# Fitting an antibody to a bacterial thioredoxin

The target was a thioredoxin from Frankiaceae, one of a family of small proteins known for thiol-disulfide exchange. The site spanned a helical patch, a neighboring turn and strand, and the C-terminal end. The binder was an antibody Fv.

Target sequence: MSSTPSPAGVVTAPAGQVVTVTDRSFADLVLDSQVPVLVDFWAEWCPPCRMMAPVLDRIAADYAGRLVVASLNCDEQPQTARTYGVLAMPTFKIFRGGEPVASVVGARSGAAMRKLLDEHL

Starting design: VH: QVQLEQSGAEVKKPGSSVKVSCKASGPDANTLFISWVRQAPGQGLEWMGRIHPFFGKKNYAQKFQGRVTFTADKSTATSYMELRSLKSEDTAVYYCARPGDMDAPLSFDVWGLGTTVTVSS VL: DIVMTQSPLSLPVIPGEPASISCRSSQSLLYSKGKNLLDWYLQKPGQSPQLLIYLASNRFSGVPDRFSGSGSGTDFTLTISRVEAEDVGVYYCLQTLNVHNRTFGGGTKLEIK

Here is the predicted structure of the unmutated complex.
């Protein structure tokens, strides 16, 4: 399923789906967002990263309107990964108003992820 | 850890422009937004806006919309604030500020020393 | 714009006594999970501002425990339990709820009698 980002960089959960972001789109989709954004920094060679995909799909649906869930492939988008110091995969960062307000490394259960999100929403 | 170094004092005539620089050094120098804050003599602090030094994303306070321009050079981690059509009431100290760590990521715990801009005929 | 109103404008105190400074916002600053996006800063004479309190009640690293923040929603208070001479300066609140248009309070000057 493809994502449908809003024009002018506003991301308002148009379908409650995970949004793919790139080095070129990060500023408009993450930094300019009017709601918090959970960014999944992942890589193809990372099996725990793939295991998180269905967890994040469910979170995107359940938190629609209050949170955007974004996905960034660190091998394809190295400028953003480097800028935020991503050294291990997966790394999850929560952005509010374009500033990273939380950062955790490693796959975790949906319950653990929701607990973290609720502390920052 | 991160430090903000501002350009020196300026004396300007009404109607001219001023461009103040703010160079970040240390770890994560390009990672977070730089805000610009001014303070006229004997007056309070006034937020002017912010720029992301790597991505270039900008937000301006409504009062300054149309008169201020922020730019950045990510290769030197330097941000610039240019204020046009100067008036005597623009006489102020101009600060740059940003978060320093993840404990208070939306707060200004790192400040430059300020740049005094004097507008007089 | 979220309007931040501080009182009093000037607060003369005797060293060793408590002081309280009020900050009110035109909108609730309550963020999810009971967090309030309100900062307190101190600007000592001749210096840049320094962060004292974030999230309305959290002391920033290195800030003495005589400083405390309280309040929720639209009404916030900075309390100094025992004022010392080095506490003189101007205190500002800042709302961080709208990170795209942050606004400071007008300031409260703390003076020693």
């Amino acid at each position: 399923m493809s994502s449908t980002p809003s024009p002018a960089g506003v991301v308002t959960a148009p379908a409650g789906q995970v949004v793919t972001v790139t080095d070129r789109s990060f500023a408009d989709l993450v930094l300019d967002s009017q709601v918090p954004v959970l960014v999944d920094f992942w890589a193809e060679w990372c099996p725990p990263c793939r295991m998180m995909a269905p967890v994040l799909d469910r979170i995107a649906a359940d938190y629609a309107g209050r949170l955007v869930v974004a996905s960034l492939n660190c091998d394809e988008q190295p400028q953003t990964a480097r800028t935020y110091g991503v050294l291990a995969m997966p790394t999850f960062k929560i952005f509010r108003g374009g500033e990273p307000v939380a950062s955790v490394v490693g796959a975790r259960s949906g319950a653990a992820m929701r607990k973290l999100l609720d502390e920052h929403l | 850890q991160v430090q903000l170094e501002q350009s020196g004092a300026e004396v300007k005539k009404p109607g001219s422009s001023v461009k103040v620089s703010c160079k970040a050094s240390g770890p994560d120098a390009n990672t977070l937004f730089i805000s610009w804050v001014r303070q006229a003599p004997g007056q309070g602090l006034e937020w002017m806006g912010r720029i992301h030094p790597f991505f270039g994303k900008k937000n301006y306070a409504q009062k300054f919309q149309g008169r201020v321009t922020f730019t950045a050079d990510k290769s030197t981690a330097t941000s610039y604030m240019e204020l046009r059509s100067l008036k005597s009431e623009d006489t102020a100290v101009y600060y740059c500020a940003r978060p320093g760590d993840m404990d208070a990521p939306l707060s200004f715990d790192v400040w430059g020393l300020g740049t005094t801009v004097t507008v007089s005929s | 714009d979220i309007v931040m109103t501080q009182s009093p404008l000037s607060l003369p105190v005797i060293p060793g006594e408590p002081a309280s400074i009020s900050c009110r916002s035109s909108q609730s600053l309550l963020y999810s999970k009971g967090k309030n996006l309100l900062d307190w800063y101190l600007q000592k004479p001749g210096q840049s501002p320094q962060l004292l309190i974030y999230l309305a009640s959290n002391r920033f690293s290195g800030v003495p425990d005589r400083f405390s923040g309280s309040g929720s929603g639209t009404d916030f208070t900075l309390t100094i339990s025992r004022v010392e001479a080095e506490d003189v300066g101007v205190y500002y609140c800042l709302q961080t709820l709208n990170v795209h248009n942050r606004t400071f309070g007008g300031g409260t000057k703390l003076e020693i009698k």

All structures and binding effects described here were predicted by computation, not measured in a laboratory. Binder residues carry HC or LC for the heavy or light chain, numbered sequentially along each, and residues without a prefix belong to the target. Each trial mutated the parent, meaning the best design so far, which stayed in place unless a mutant improved on it.

## The helical patch and the C-terminal end

Trial 1 was HC F33W + HC K57A. HC F33 had rested against L31, G98 and E99, while HC K57 formed salt bridges with D28 and D32. The change greatly decreased the binder's predicted affinity. The tryptophan kept the same neighbors but moved a hydrogen bond from E99 to G98, and the alanine touched only L31. Losing the charge pairs was a likely cost, though the bulkier ring may have contributed.

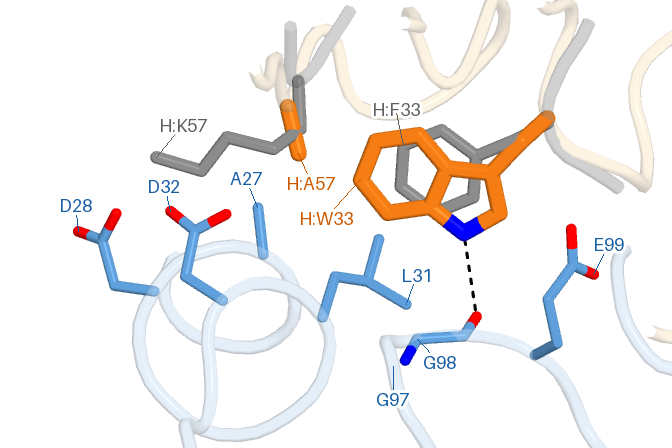
HC F33W + HC K57A near D28, L31, D32 and E99, with old side chains gray, new ones orange and target residues blue. Here and below, any dashes link polar atoms that lie close in one sampled model; only those that persist from model to model count as bonds in the text.

Trial 2 was HC F55L + LC S32L. HC F55 had nestled among F26, A27, L31, T80 and Y84, and LC S32 touched L121. Following these mutations, modelled binding was sharply reduced. LC L32 still met L121, but HC L55 no longer reached A27 or T80. Leucine probably filled this largely hydrophobic patch less well than a flat ring.

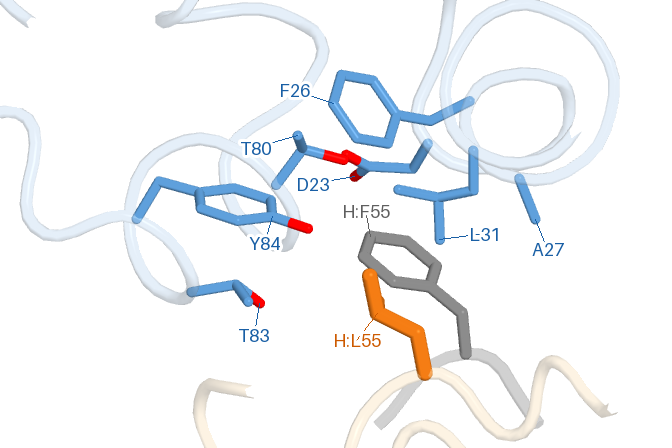
HC F55L among target residues F26, A27, L31, T80 and Y84.

In trial 3, HC K57N + LC Y31D replaced the lysine paired with D28 and D32 and a tyrosine lying against R96 and H120. The mutant was expected to bind less avidly than the parent. The asparagine hydrogen-bonded to D32 but could form no salt bridges. The aspartate paired with R96, yet lost H120, and the backbone bond from LC L97 to R96 disappeared. One new charge pair apparently did not cover these losses.

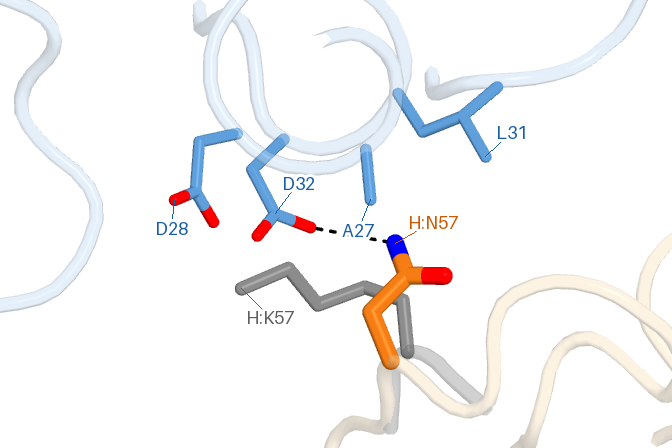
HC K57N beside target residues A27, D28, L31 and D32.

Trial 4, LC S32Y + LC K33Y, altered the serine next to L121 and the lysine against D118 and E119. The change lowered predicted affinity. Both tyrosines reached R66, and LC Y33 also hydrogen-bonded to D118. However, LC K35 came close to the similarly charged R96, and HC M102 lost P100 and V101. Accommodating two rings may have disturbed the fit elsewhere.

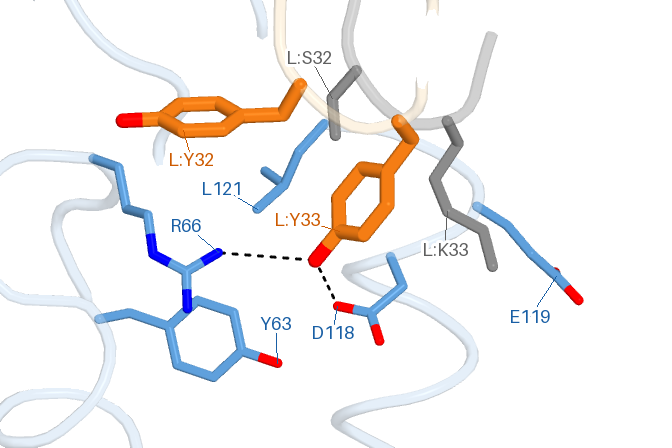
LC S32Y + LC K33Y near target residues R66, D118, E119 and L121.

Trial 5 was HC K57R + LC L37Y. The lysine had bridged D28 and D32, whereas the leucine only grazed R96. Afterward, computed binding was enhanced, and this mutant became the parent. Arginine preserved both salt bridges, while the tyrosine hydrogen-bonded to R96 and the backbones of H120 and L121. Extending polar contacts while keeping the positive charge plausibly helped, although neither mutation was tested alone.

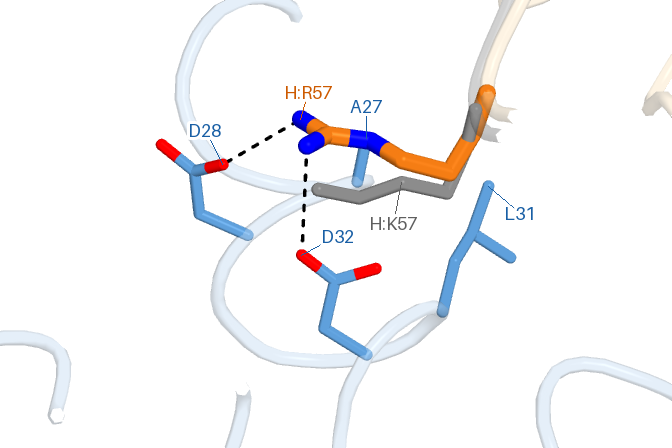
HC K57R beside target residues A27, D28, L31 and D32.

## Around the central turn

Trial 6 was HC F33K + LC Y31I. In the parent, HC F33 covered L31, G98 and E99, and LC Y31 touched P36, R96 and L121 while bonding to the R66 backbone. The mutant was predicted to bind far less avidly. No reliable bound arrangement emerged, so contacts could not explain the result, though removing two aromatic interface residues was a plausible cause.

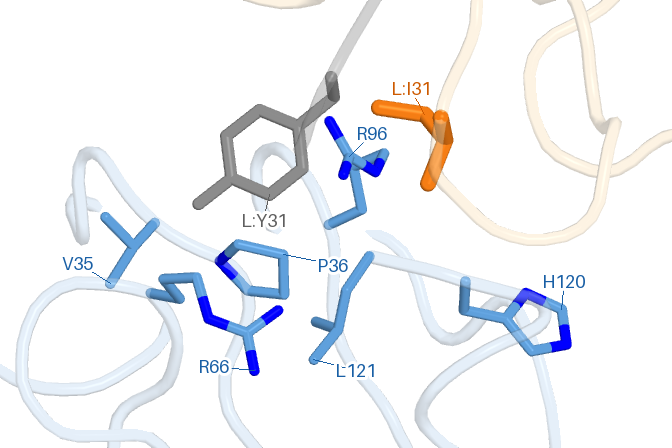
LC Y31I with target residues P36, R66, R96 and L121.

Trial 7 was HC F55I + LC H100I. The phenylalanine had contacted F26, L31 and Y84, while the histidine touched G97 and hydrogen-bonded to the L31 backbone. The change greatly decreased modelled affinity. The binder shifted on the target, leaving HC I55 against L31 and T83 and LC I100 against V10 and D32. Giving up aromatic packing and a hydrogen bond together may have let it slide.

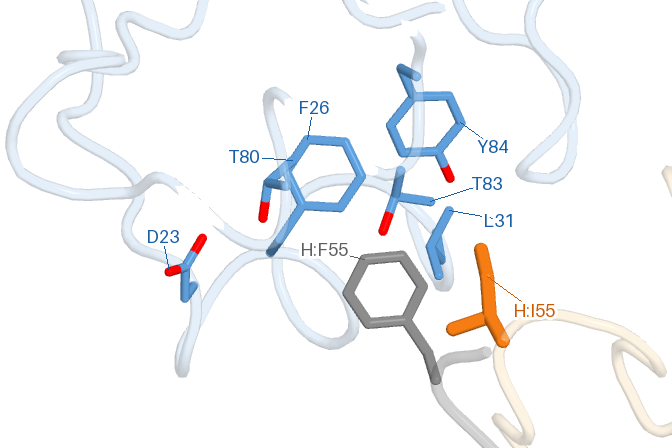
HC F55I among target residues F26, L31, T83 and Y84.

In trial 8, HC T31S + HC F55K replaced a threonine touching T83 and the ring against F26, L31 and Y84. Following these mutations, predicted binding was reduced. The serine retained T83. The lysine stayed against F26 and L31 and hydrogen-bonded to T80 and the D23 backbone, but lost Y84. Those polar contacts seemed an incomplete substitute for the ring.

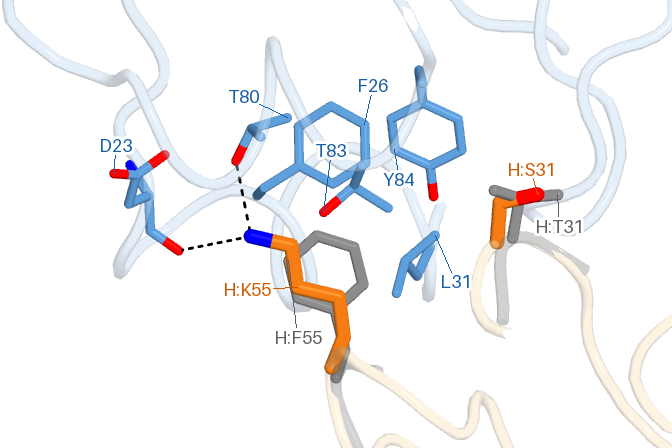
HC T31S + HC F55K near target residues D23, F26, T80, T83 and Y84.

Trial 9 was HC N30Y + LC H100R. The asparagine had no lasting target contact, and the histidine met G97 and the L31 backbone. The mutant was expected to bind more avidly than the parent, and both mutations were carried forward. Arginine bonded to the backbones of both L31 and S33, while the tyrosine merely brushed T83. Elsewhere, HC R50 gained a salt bridge with E99. This richer polar network may explain the gain, but the mutations' shares could not be separated.

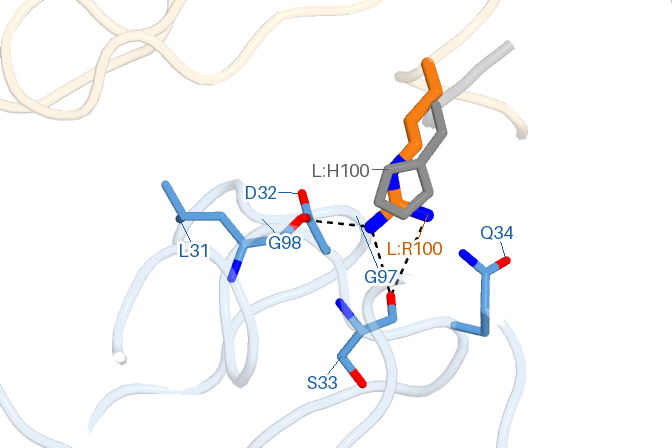
LC H100R beside target residues L31, S33 and G97.

Trial 10 was HC T31I + HC R50G. The threonine had touched Y84 and bonded to the T83 backbone, and the arginine held E99 and the G97 backbone. The change cut predicted affinity severely. Isoleucine stayed on T83, but glycine made no stable contact, and HC F33 lost L31 and G98. Removing the arginine probably cost both its own bonds and support for nearby packing.

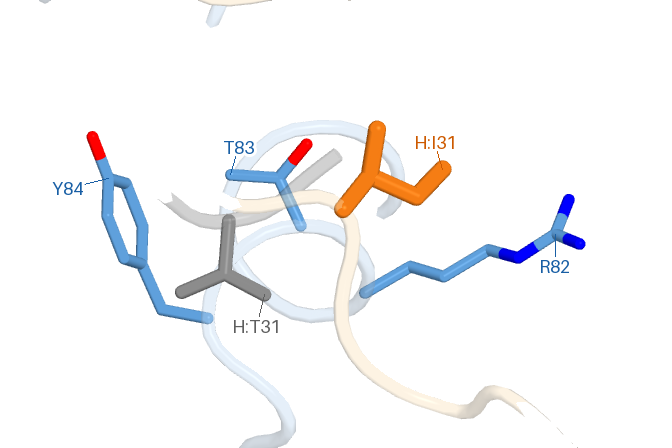
HC T31I next to target residues R82, T83 and Y84.

Trial 11, HC F55L + LC R100Q, changed the ring in the helical patch and the arginine contacting L31, S33 and G97. Computed binding was reduced. The leucine exchanged A27 and T80 for T83. Glutamine kept both hydrogen bonds to the target backbone but lost G97, and the salt bridge from HC R50 to E99 vanished. Poorer packing at either position could have been responsible.

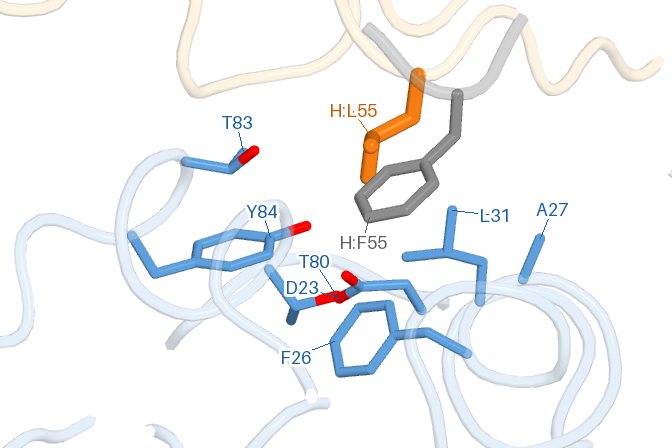
HC F55L among target residues F26, A27, L31, T80, T83 and Y84.

## The edges of the site

Trial 12 was HC F54L + LC K35Q. The phenylalanine had lain across Q79 and T83, and the lysine bonded to the E119 backbone. The mutant was predicted to bind less avidly than the parent. Glutamine preserved that bond, but leucine reached only T83, and HC H52 lost its contacts with L31 and Y84. The ring may have helped seat its loop, though the lost charge could also have mattered.

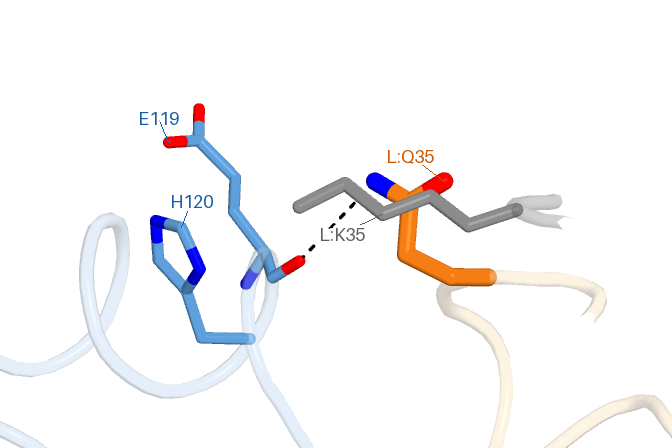
LC K35Q beside target residues E119 and H120.

In trial 13, HC T31I + HC L32P replaced the threonine at T83 and Y84 and a leucine touching P100. The change left predicted affinity about the same, and the parent was kept. The isoleucine held T83 through packing and a bond between backbones, while the proline made no persistent contact. HC Y30 picked up Y84 and P100, perhaps compensating for both losses.

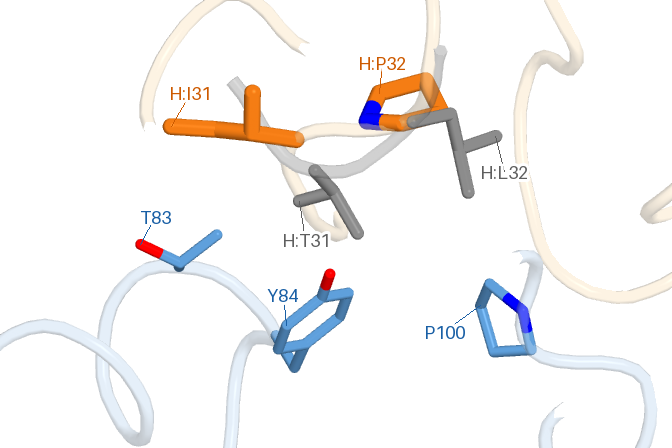
HC T31I + HC L32P near target residues T83, Y84 and P100.

## The helices and the strand

Trial 14 was HC F54L + HC F55D. Between them, these adjacent rings had covered F26, A27, L31, Q79, T80, T83 and Y84. Following the mutations, modelled binding was greatly reduced. Both new side chains only skimmed the target, and HC T31 lost its hold on T83 and Y84. Beyond the missing packing, aspartate was probably ill suited to a greasy patch bordered by acids.

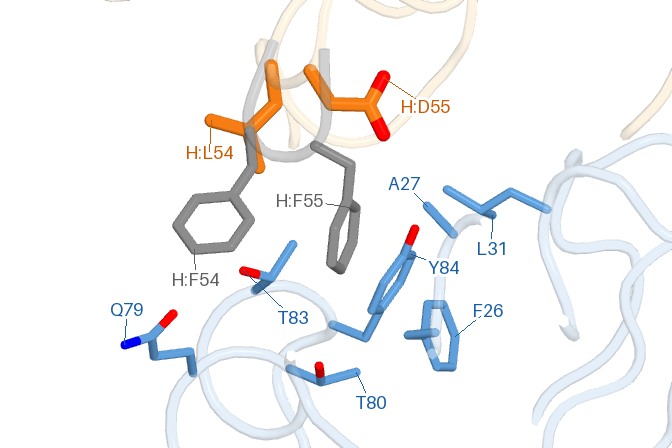
HC F54L + HC F55D with target residues F26, A27, L31, Q79, T83 and Y84.

Trial 15 was HC L106R + LC L97Y. HC L106 had leaned on E99 and V101, and LC L97 used its backbone to bond to R96. The mutant was expected to bind far less avidly than the parent. The arginine settled beside the positive R96 instead of pairing with E99. The tyrosine made no lasting contact, and LC T96 also lost its bond to R96. Repulsion and broken hydrogen bonds likely acted together.

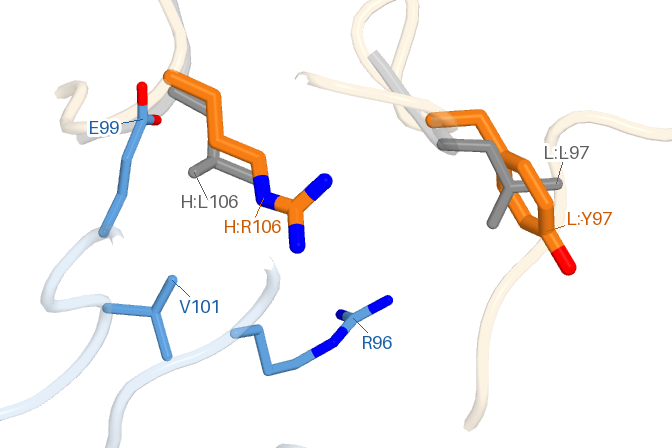
HC L106R + LC L97Y near target residues R96, E99 and V101.

Trial 16, HC T31I + HC F55L, again altered the threonine at T83 and Y84 and the ring in the helical patch. The change decreased computed affinity. Isoleucine kept T83, leucine lost A27 and T80, and HC F54 slipped off T83. Since HC T31I had been tolerated in trial 13, the leucine was the likelier cause, though it was never tested alone.

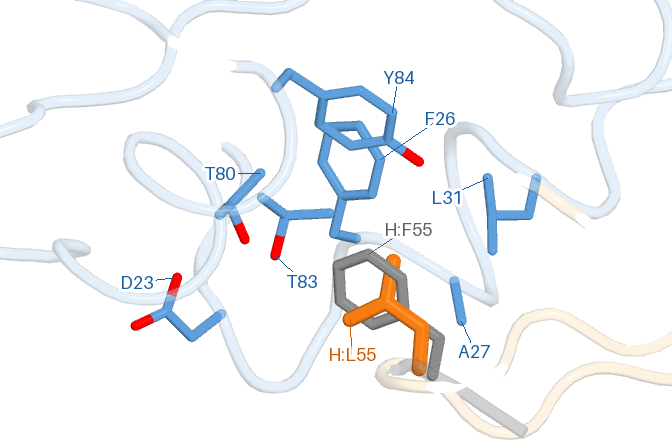
HC F55L among target residues F26, A27, L31, T80 and Y84.

Trial 17 was HC R57H + HC P105G. The arginine had paired with D28 and D32, and the proline sat against V101. Following these mutations, predicted binding was reduced. Histidine, usually uncharged, hydrogen-bonded to D32 but formed neither salt bridge. Glycine lost V101, and HC M102 came away from V101 and A102. Weaker charge pairing and a more flexible loop were both plausible costs.

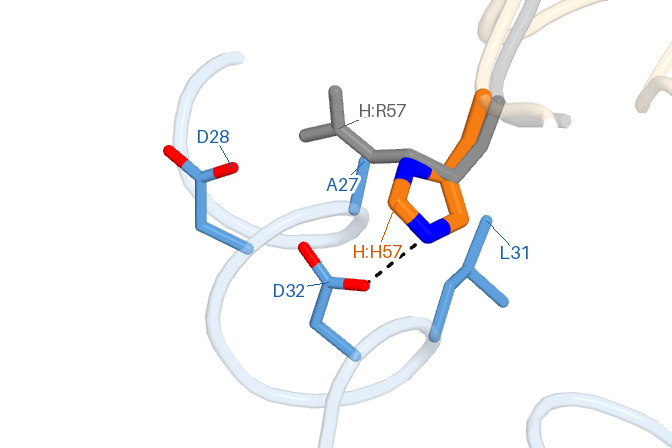
HC R57H beside target residues A27, D28, L31 and D32.

## What this surface wants

The best design came from trial 9 and carried HC N30Y + HC K57R + LC L37Y + LC H100R. It was predicted to bind far better than the starting antibody, with a confidently modelled interface.

Final design: VH: QVQLEQSGAEVKKPGSSVKVSCKASGPDAYTLFISWVRQAPGQGLEWMGRIHPFFGRKNYAQKFQGRVTFTADKSTATSYMELRSLKSEDTAVYYCARPGDMDAPLSFDVWGLGTTVTVSS VL: DIVMTQSPLSLPVIPGEPASISCRSSQSLLYSKGKNYLDWYLQKPGQSPQLLIYLASNRFSGVPDRFSGSGSGTDFTLTISRVEAEDVGVYYCLQTLNVRNRTFGGGTKLEIK

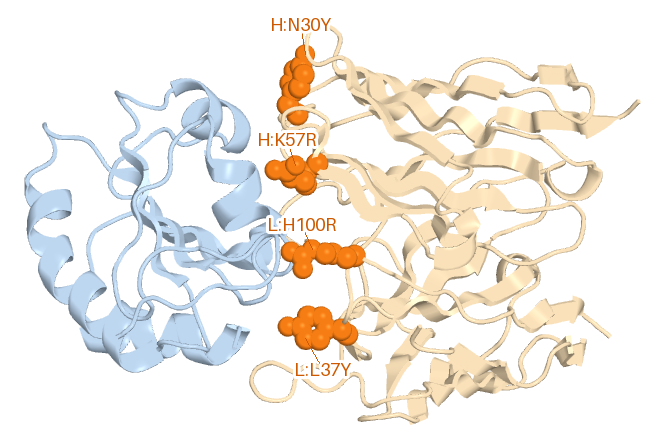
The whole final complex, with the target pale blue, the binder pale orange and side chains that differ from the start as orange spheres.

Because mutations always came in pairs, preferences at single positions remain inferences. On the helical patch, the predictions favored phenylalanine at HC 55 against F26, L31 and Y84, supported by HC F54 and HC F33. Every mutant that replaced one of these rings fared worse, even when the substitute was hydrophobic.

Around that core, they favored long, positive side chains: arginine at HC 57 for D28 and D32, at HC 50 for E99, and at LC 100 for the backbones of L31 and S33. The strand around V101 suited the nonpolar HC M102, HC P105 and HC L106. R96 suited tyrosines at LC 31 and LC 37, along with backbone hydrogen bonds from LC T96 and LC L97. HC 31 and HC 32 looked more forgiving, at least with HC Y30 beside them.

The predictions argued against aliphatic or charged replacements at HC 55, neutral residues facing D28 and D32, glycine at HC 50, paired bulky rings at LC 32 and LC 33, and positive charge close to R96.